Side-chain replacements in an antibody Fv directed at ribosomal protein bL12

The target is large ribosomal subunit protein bL12 from Nostoc sp.

Target sequence: SAATDQILDQLKSLSLLEAAELVKQIEEAFGVSAAAPAGGMMMMAAPGAAAAAEPVEEQTEFDVVLESVPADKKIAVLKIVREITGLGLKEAKDLVEAAPKAVKEAIAKDAAEDAKKRIEEAGGKVTVK

Starting Fv, numbered sequentially along each chain: VH: QVQLQESGPGLVKPSQTLSLTCSFSGFSSPTDDRDFGWIRQPSGKGLEWLAHIDDDDDTKYNPSLKSRLTISKDTSKNQVSLKITSVTAADTAVYFCARIPFFVLLVLSWGQGTLVTVSS VL: DIQMTQSTSSLSASVGDRVTITCRASQSISSLLNWYQQKPGKAVKLLIYWAFDLYSGVPSRFSGSGSGTDYTLTISSLQQEDFATYFCQQSYDLPLTFGQGTKLEIK

This is the structural model for those sequences.
Amino acid sequence: SAATDQILDQLKSLSLLEAAELVKQIEEAFGVSAAAPAGGMMMMAAPGAAAAAEPVEEQTEFDVVLESVPADKKIAVLKIVREITGLGLKEAKDLVEAAPKAVKEAIAKDAAEDAKKRIEEAGGKVTVK
Amino acid sequence: QVQLQESGPGLVKPSQTLSLTCSFSGFSSPTDDRDFGWIRQPSGKGLEWLAHIDDDDDTKYNPSLKSRLTISKDTSKNQVSLKITSVTAADTAVYFCARIPFFVLLVLSWGQGTLVTVSS
Amino acid sequence: DIQMTQSTSSLSASVGDRVTITCRASQSISSLLNWYQQKPGKAVKLLIYWAFDLYSGVPSRFSGSGSGTDYTLTISSLQQEDFATYFCQQSYDLPLTFGQGTKLEIK
């Protein structure tokens, strides 16, 4: 359609890195995998292609888990948690005090690593999984 | 460590405008939020929060003072100011400048306080 | 507005005593309750935030307890420098409100 043609033209101007990021954002927005498997065919790799082992699938959605917060860092970590989550004071305090607890779920790798870095700089312990 | 110092007129006549200034210093990072408030304590009475101004100059006021209050901040001069219009004897108090980060609403630092007396 | 009540306005105690000071909120404040120490001629100091947590530099003889509407500040072994007025304050909602204070005096 005309709409998809316009989108395709814009996609042609993206770098390879930007295109990969966009794919992840689309997957997040719609809850689907853009790397659809080849139909039912399979997987019948050509004879002798067995050494071309299946690519390791990359995880595209990540959870950021606040594992623990030192007592003297609670205020600093709370600030970052409120910035990342948009939670009110009561809800953010409950999250920090309930650690281990997810701060964000099912987000892109770049966003998860940024959140982890910011929370660790404030003094919290964080796992991305 | 954040330091706060109030200055004020000491004595103000009824119906005039009370103006207070607070000088601040000691922030360790330019990115630390410059969030301040004013709190007062009438003689022999408890503490009363008056006003708040955040890093973006958004303001909040105690509704009990019916818009007589104006808080402002001049970061180029490292100052926070409070004005109270139409003062009466009920406004006699020690006035404190305070650091109150809005994200947590704790009073982390207080000034020493300045006494303002409203009297004829 | 959330009213904060400290039912005791003045307490007398001796050095070494265990002292408790109470604070009641007019509604549940989810442990968003802070304690401050005020001495004449000195800046007010934050002691405890969120009902239980000691602020940096506060001696461990200070502790907080409570939940919902009822909160307590405890000094486990009173020192000479602890004679002061103590205020609670809620961070649950604006306007920020304080208890009227409890003055701790030498017996």

All structures, and all judgments of whether a replacement strengthens, weakens or preserves binding, are computed rather than measured.

The first design, heavy-chain Phe103Tyr + light-chain Ser31Asp, scores about level with the starting Fv, which remains the reference. In CDR-H3, Phe103 rests against target Ile75, Leu78 and Lys79 and makes a backbone hydrogen bond to target Arg82. Tyrosine keeps all of these except the Leu78 contact. Light-chain residue 31, in CDR-L1, only grazes target Lys93 as either serine or aspartate.

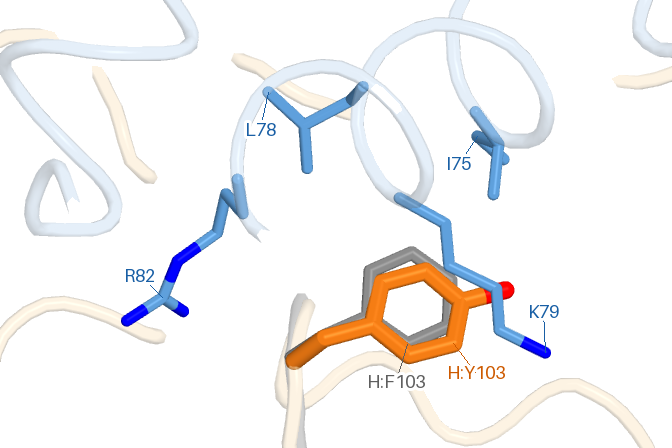
Heavy-chain Phe103Tyr, with the old side chain in gray, the new one in orange, and target Ile75, Leu78, Lys79 and Arg82 in blue. In every panel, a dashed line is a polar contact in that particular model; the text goes by what most predictions agree on, which may be fewer bonds.

Heavy-chain Asp33Pro, in CDR-H1, is predicted to bind more weakly than the reference. The aspartate forms a salt bridge with target Lys79, whereas proline lies against that lysine without offering a countercharge. Loss of the charge pair is a likely cause, although proline may also constrain the loop.

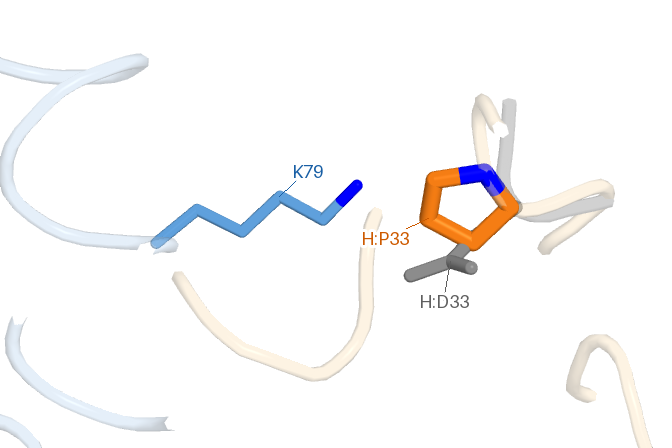
Heavy-chain Asp33Pro beside target Lys79.

With heavy-chain Phe102Tyr + light-chain Phe52Lys, the modelled interface improves, and this design becomes the reference. Either ring at position 102 of CDR-H3 only brushes target Arg82, and neither residue at position 52 of CDR-L2 holds a steady target contact in this comparison. Both replacements make the binder more polar, but the contacts do not explain the gain, and neither can be credited alone.

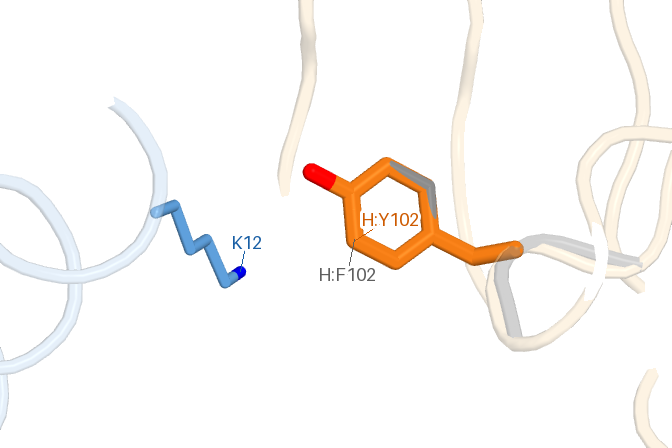
Heavy-chain Phe102Tyr with target Lys12, the earlier binder superimposed on the new pose.

Light-chain Tyr92Asp, in CDR-L3, scores slightly above the reference and is carried forward. The tyrosine has only a marginal contact with target Lys90, and the aspartate has no persistent partner. A negative charge may suit this lysine-rich part of the target, but no salt bridge appears to support that inference.

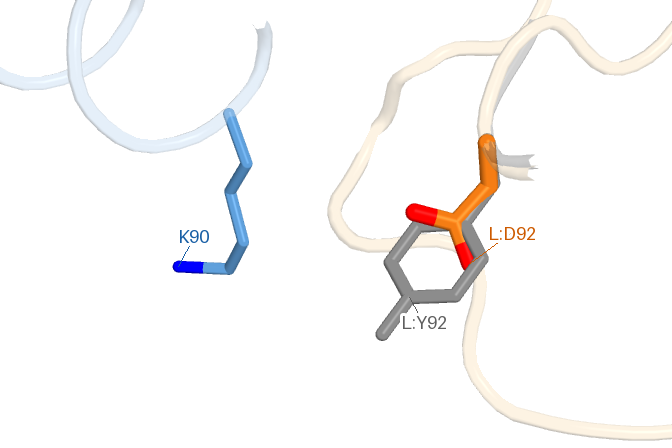
Light-chain Tyr92Asp shown with target Lys90.

Heavy-chain Phe103Tyr on its own is expected to give a weaker binder. The tyrosine retains the contact with target Lys79 and the backbone hydrogen bond to Arg82, but leaves Ile75 and Leu78. Nearby, heavy-chain Val104 loses target Leu78 and heavy-chain Leu106 loses target Ile75. The added hydroxyl appears to change how the loop sits on this nonpolar patch.

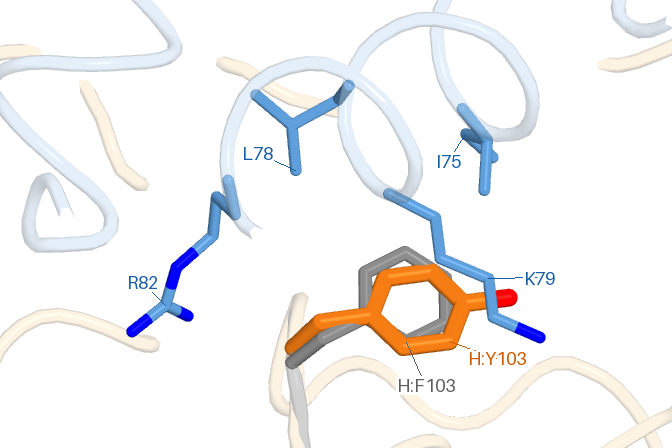
Heavy-chain Phe103Tyr among target Ile75, Leu78, Lys79 and Arg82.

Light-chain Ser91Glu, in CDR-L3, leaves predicted binding about the same and is not retained. The longer glutamate lies against target Leu89, which serine scarcely reaches, and heavy-chain Tyr102 gains a hydrogen bond to target Glu83. However, heavy-chain Phe103 and Val104 lose target Leu78, and heavy-chain Leu106 loses target Ile75. These gains and losses may cancel.

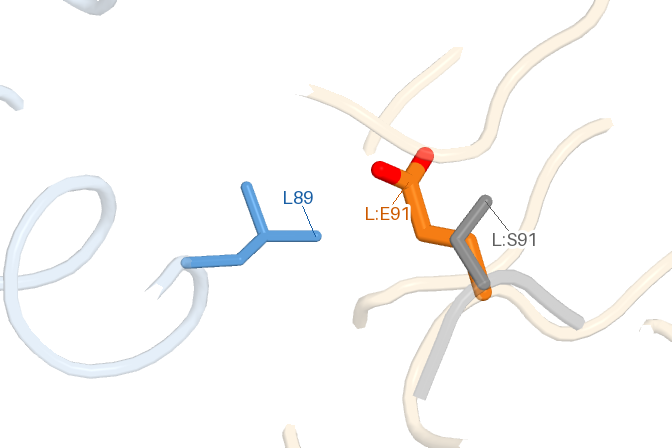
Light-chain Ser91Glu next to target Leu89.

Heavy-chain Phe103Gln + Leu106Met scores about the same as the reference, which stays in place. Glutamine gives up target Ile75 and Leu78, keeps the interactions with Lys79 and Arg82, and adds a hydrogen bond to Glu83. Methionine covers target Ile75 as leucine does, while heavy-chain Val104 shifts from target Leu78 to Ile75. The new hydrogen bond or the flexible methionine could offset the missing ring, but their effects cannot be separated.

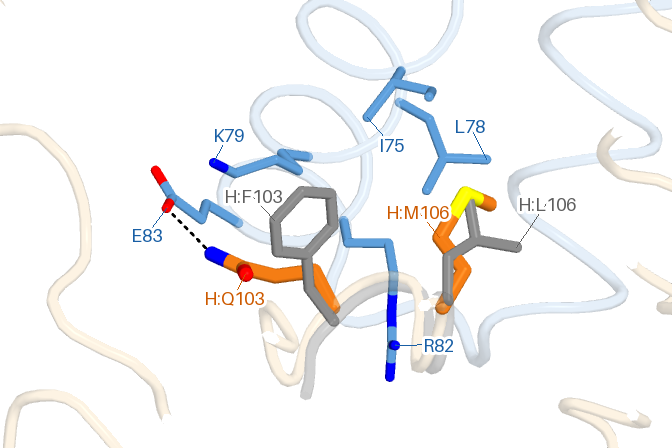
Heavy-chain Phe103Gln + Leu106Met with target Ile75, Leu78, Lys79, Arg82 and Glu83.

Light-chain Trp50Asp + Asp53Trp, both in CDR-L2, is predicted to bind far more weakly. In the reference, Trp50 spreads across target Lys74, Leu78 and Lys93, while light-chain Asp53 forms a salt bridge with target Lys74. The new design cannot be placed reliably on the target, so its contacts are unknown. The arrangement of ring and charge probably matters, since a broad indole can cover leucine and the hydrocarbon stems of lysines as aspartate cannot, but either replacement could be responsible.

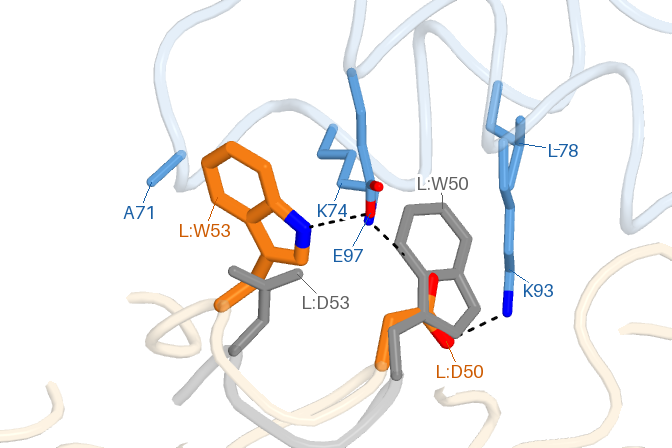
Light-chain Trp50Asp + Asp53Trp with target Ala71, Lys74, Leu78, Lys93 and Glu97.

With heavy-chain Val104Thr + light-chain Ser91Gly, the modelled interface deteriorates. Valine sits against target Leu78, whereas the similarly sized but polar threonine only skims Ile75, Leu78 and Leu89. Glycine, like serine, hardly meets target Leu89. Light-chain Leu32 also loses target Lys90 and Lys93, and light-chain Trp50 loses target Lys74. Poorer nonpolar packing, a more flexible CDR-L3, or both could account for the decline.

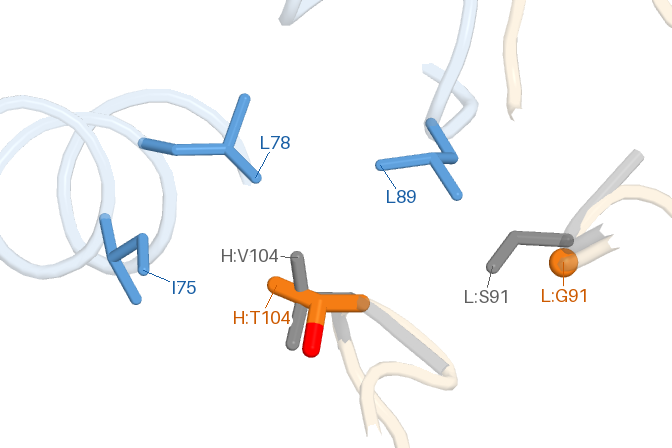
Heavy-chain Val104Thr + light-chain Ser91Gly near target Ile75, Leu78 and Leu89.

Heavy-chain Phe103Ile scores far below the reference. Isoleucine keeps the backbone hydrogen bond and touches target Leu78, Lys79, Arg82 and Glu83, but no longer Ile75. Heavy-chain Val104 moves from target Leu78 to Ile75, and heavy-chain Asp33 comes near the like-charged target Glu83. Nonpolar character alone seems insufficient, and a beta-branched side chain may fit less well than a flat ring. Similar shifts accompany the tolerated glutamine design, so they do not explain the size of this loss.

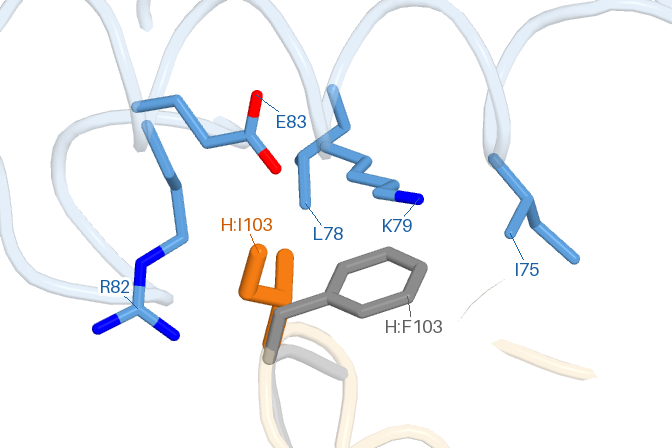
Heavy-chain Phe103Ile among target Ile75, Leu78, Lys79, Arg82 and Glu83.

Light-chain Ser31Asp + Ser91Gly is expected to be a weaker binder. Both positions stay peripheral, with residue 31 just reaching target Lys93 and residue 91 just reaching target Leu89. Heavy-chain Tyr102 and Val104 gain contacts with target Glu83 and Leu89, respectively, but light-chain Leu32 loses target Lys90. Both designs containing Ser91Gly lose that contact and score lower, which casts suspicion on the glycine without isolating it.

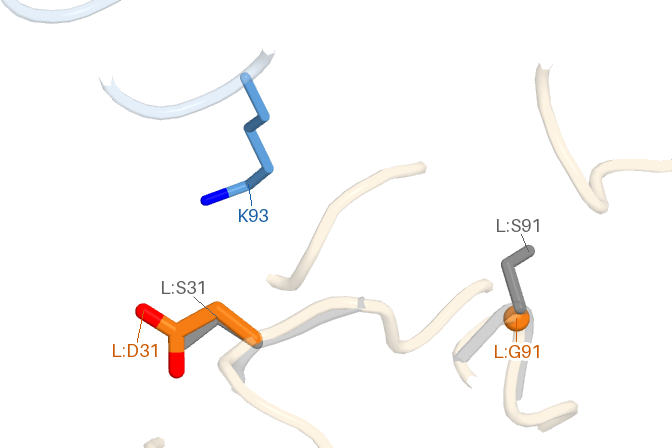
Light-chain Ser31Asp + Ser91Gly with target Lys93, the earlier binder superimposed on the new pose.

Light-chain Ser30Asp, in CDR-L1, is predicted to bind slightly more tightly and becomes the reference. Serine and aspartate both lie against target Lys90. No salt bridge is seen, so the small gain may reflect a general attraction between the carboxylate and the nearby target lysines.

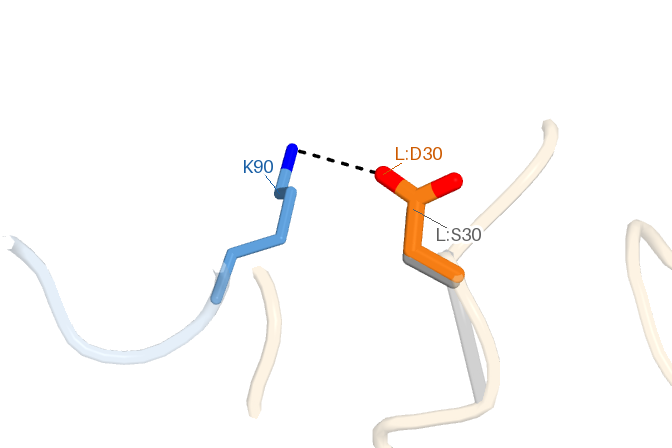
Light-chain Ser30Asp beside target Lys90.

Heavy-chain Arg34Lys + Phe103Tyr scores below the new reference. Position 34, in CDR-H1, has no steady target contact with either basic residue. Tyrosine at 103 again leaves target Ile75 and Leu78. Heavy-chain Val104 trades target Leu78 for Ile75, while heavy-chain Leu106 and light-chain Tyr55 lose their contacts with that isoleucine. The pattern resembles that of Phe103Tyr alone.

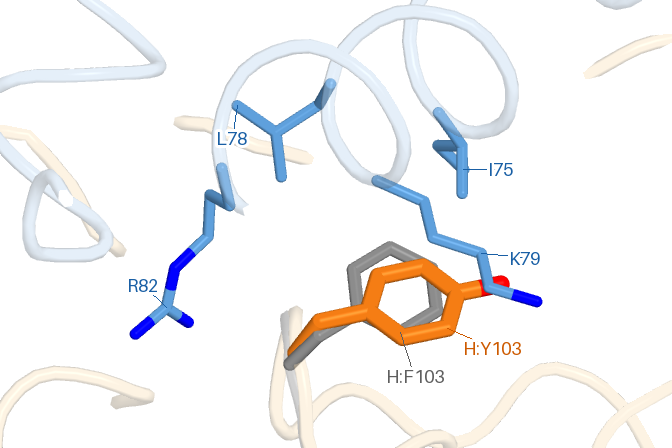
The heavy-chain Phe103Tyr replacement of this design, with target Ile75, Leu78, Lys79 and Arg82.

Heavy-chain Arg34Lys by itself leaves the modelled interface essentially unchanged and is not adopted. The positive charge is conserved, and neither side chain engages the target. This points to the tyrosine as the main liability in the preceding pair.

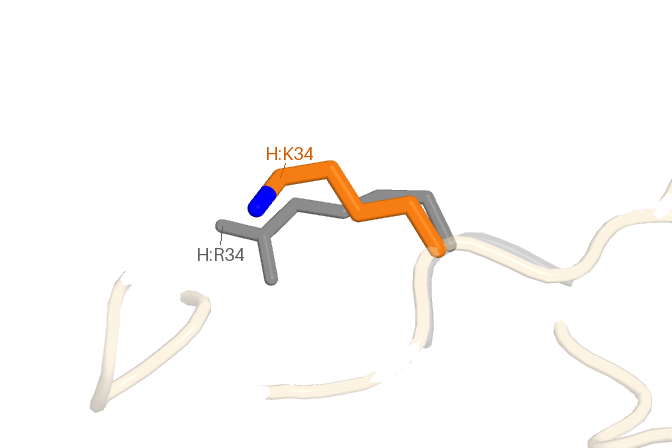
Heavy-chain Arg34Lys, with no target residue near enough to be drawn.

Light-chain Asp92Tyr, which restores the starting residue, scores about level with the reference, so aspartate stays. Unlike the aspartate, tyrosine here lies against target Lys90 and forms a hydrogen bond with it. Light-chain Asp30 meanwhile gives up that lysine and gains a backbone hydrogen bond to target Lys93. The earlier advantage of aspartate at 92 thus appears small and dependent on its neighbors.

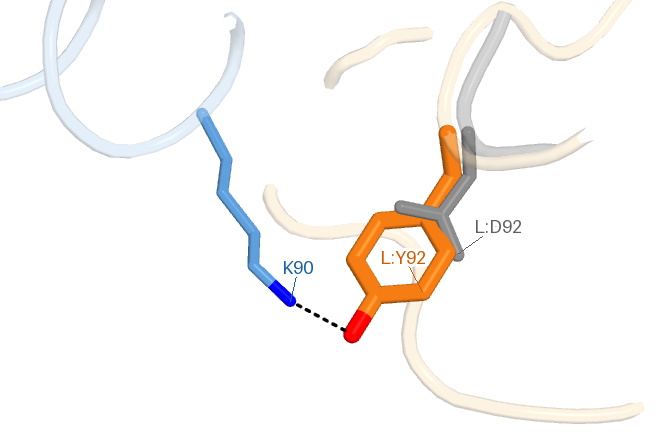
Light-chain Asp92Tyr beside target Lys90.

Heavy-chain Phe103Tyr + light-chain Ser31Asp, now made on the current reference, is predicted to bind about as tightly and is not kept. The tyrosine loses target Ile75 and Leu78, and heavy-chain Val104 and Leu106 also come away from this patch. Light-chain residue 31 still only grazes target Lys93. The aspartate may compensate for the tyrosine, as the pair is neutral on both backgrounds, but the contacts do not show how.

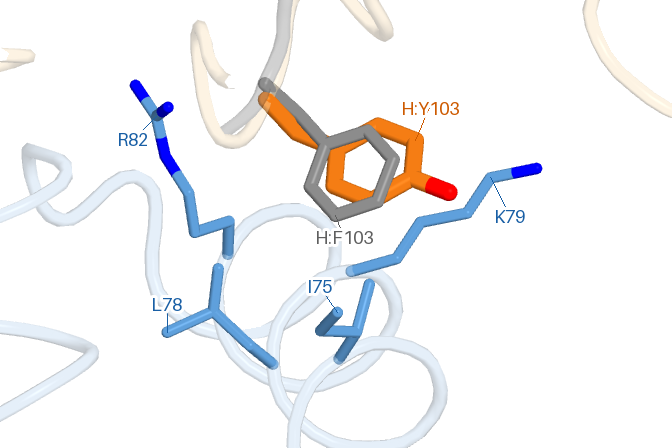
Heavy-chain Phe103Tyr in this pairing, with target Ile75, Leu78, Lys79 and Arg82.

Light-chain Ser31Asp alone makes no clear difference to predicted binding, and the reference stands. Like serine, the aspartate makes only glancing contact with target Lys93, while light-chain Tyr55 loses target Ile75. Placing an acid near a target lysine is evidently not always enough for a gain.

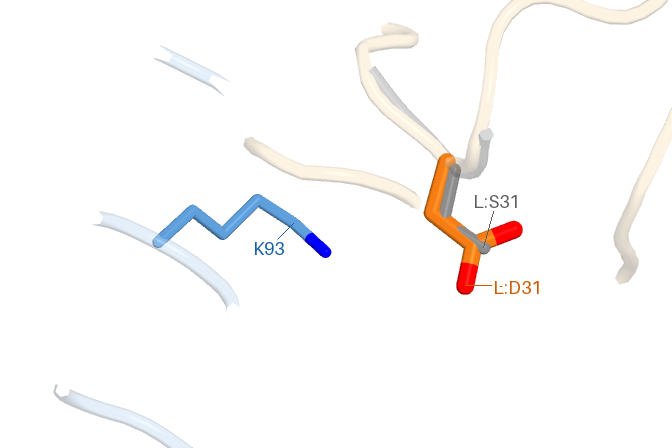
Light-chain Ser31Asp near target Lys93.

With heavy-chain Phe103Glu, the modelled interface deteriorates sharply. Glutamate keeps the contact with target Lys79 and the backbone hydrogen bond to Arg82, but loses Ile75 and Leu78. Both it and heavy-chain Asp33 lie close to the negatively charged target Glu83. Lost nonpolar packing combined with charge repulsion is a plausible cause, given that uncharged glutamine forms a hydrogen bond with the same target residue.

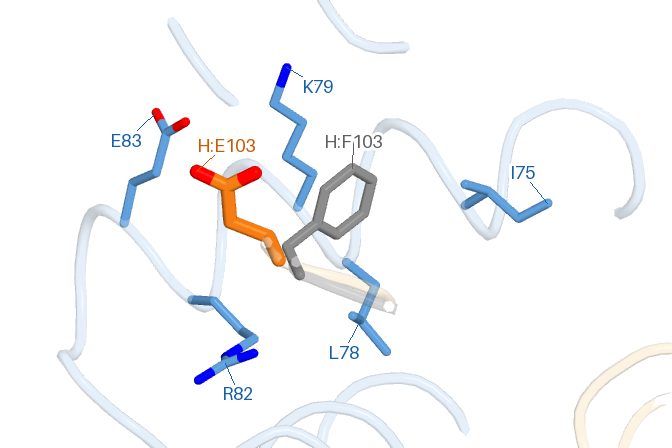
Heavy-chain Phe103Glu among target Ile75, Leu78, Lys79, Arg82 and Glu83.

The highest-ranked design carries heavy-chain Phe102Tyr together with light-chain Ser30Asp + Phe52Lys + Tyr92Asp. It is predicted to bind far more tightly than the starting Fv, and its interface is modelled with confidence. In this complex, light-chain Lys52 forms a salt bridge with target Glu97, although it also lies near the like-charged target Lys74. That bridge is not evident when the lysine is introduced, so its contribution is uncertain.

Sequence of this design: VH: QVQLQESGPGLVKPSQTLSLTCSFSGFSSPTDDRDFGWIRQPSGKGLEWLAHIDDDDDTKYNPSLKSRLTISKDTSKNQVSLKITSVTAADTAVYFCARIPYFVLLVLSWGQGTLVTVSS VL: DIQMTQSTSSLSASVGDRVTITCRASQSIDSLLNWYQQKPGKAVKLLIYWAKDLYSGVPSRFSGSGSGTDYTLTISSLQQEDFATYFCQQSDDLPLTFGQGTKLEIK

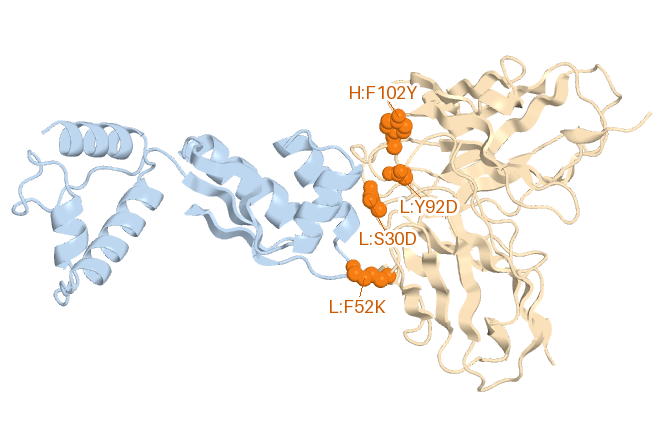
The whole complex, with the target in pale blue, the binder in pale orange, and side chains that differ from the starting Fv as orange spheres.

Against this target, the predictions favor a binder that covers the nonpolar helical surface at Ile75, Leu78 and Leu89 and complements the surrounding lysines. On the heavy chain, this means phenylalanine at 103, supported by nonpolar side chains at 104 and 106, and aspartate at 33 to pair with target Lys79. On the light chain, it means a broad aromatic residue at 50 together with an acid at 53 facing target Lys74. Light-chain Leu32 covers target Leu89, Lys90 and Lys93, and light-chain Tyr49 and Tyr55 meet target Ile75, although none of these binder positions is varied. Around this core, the predictions favor heavy-chain Tyr102 with light-chain Lys52 as a pair and, slightly, aspartates at light-chain 30 and 92, the latter depending on context.

The predictions most strongly disfavor isoleucine or glutamate at heavy-chain 103 and the exchange of light-chain Trp50 and Asp53. They also count against proline at heavy-chain 33 and both combinations containing glycine at light-chain 91, one of which puts threonine at heavy-chain 104. At heavy-chain 103, tyrosine scores lower unless paired with light-chain Asp31, and glutamine is tolerated in its one pairing with heavy-chain Met106, but no replacement tried scores above phenylalanine.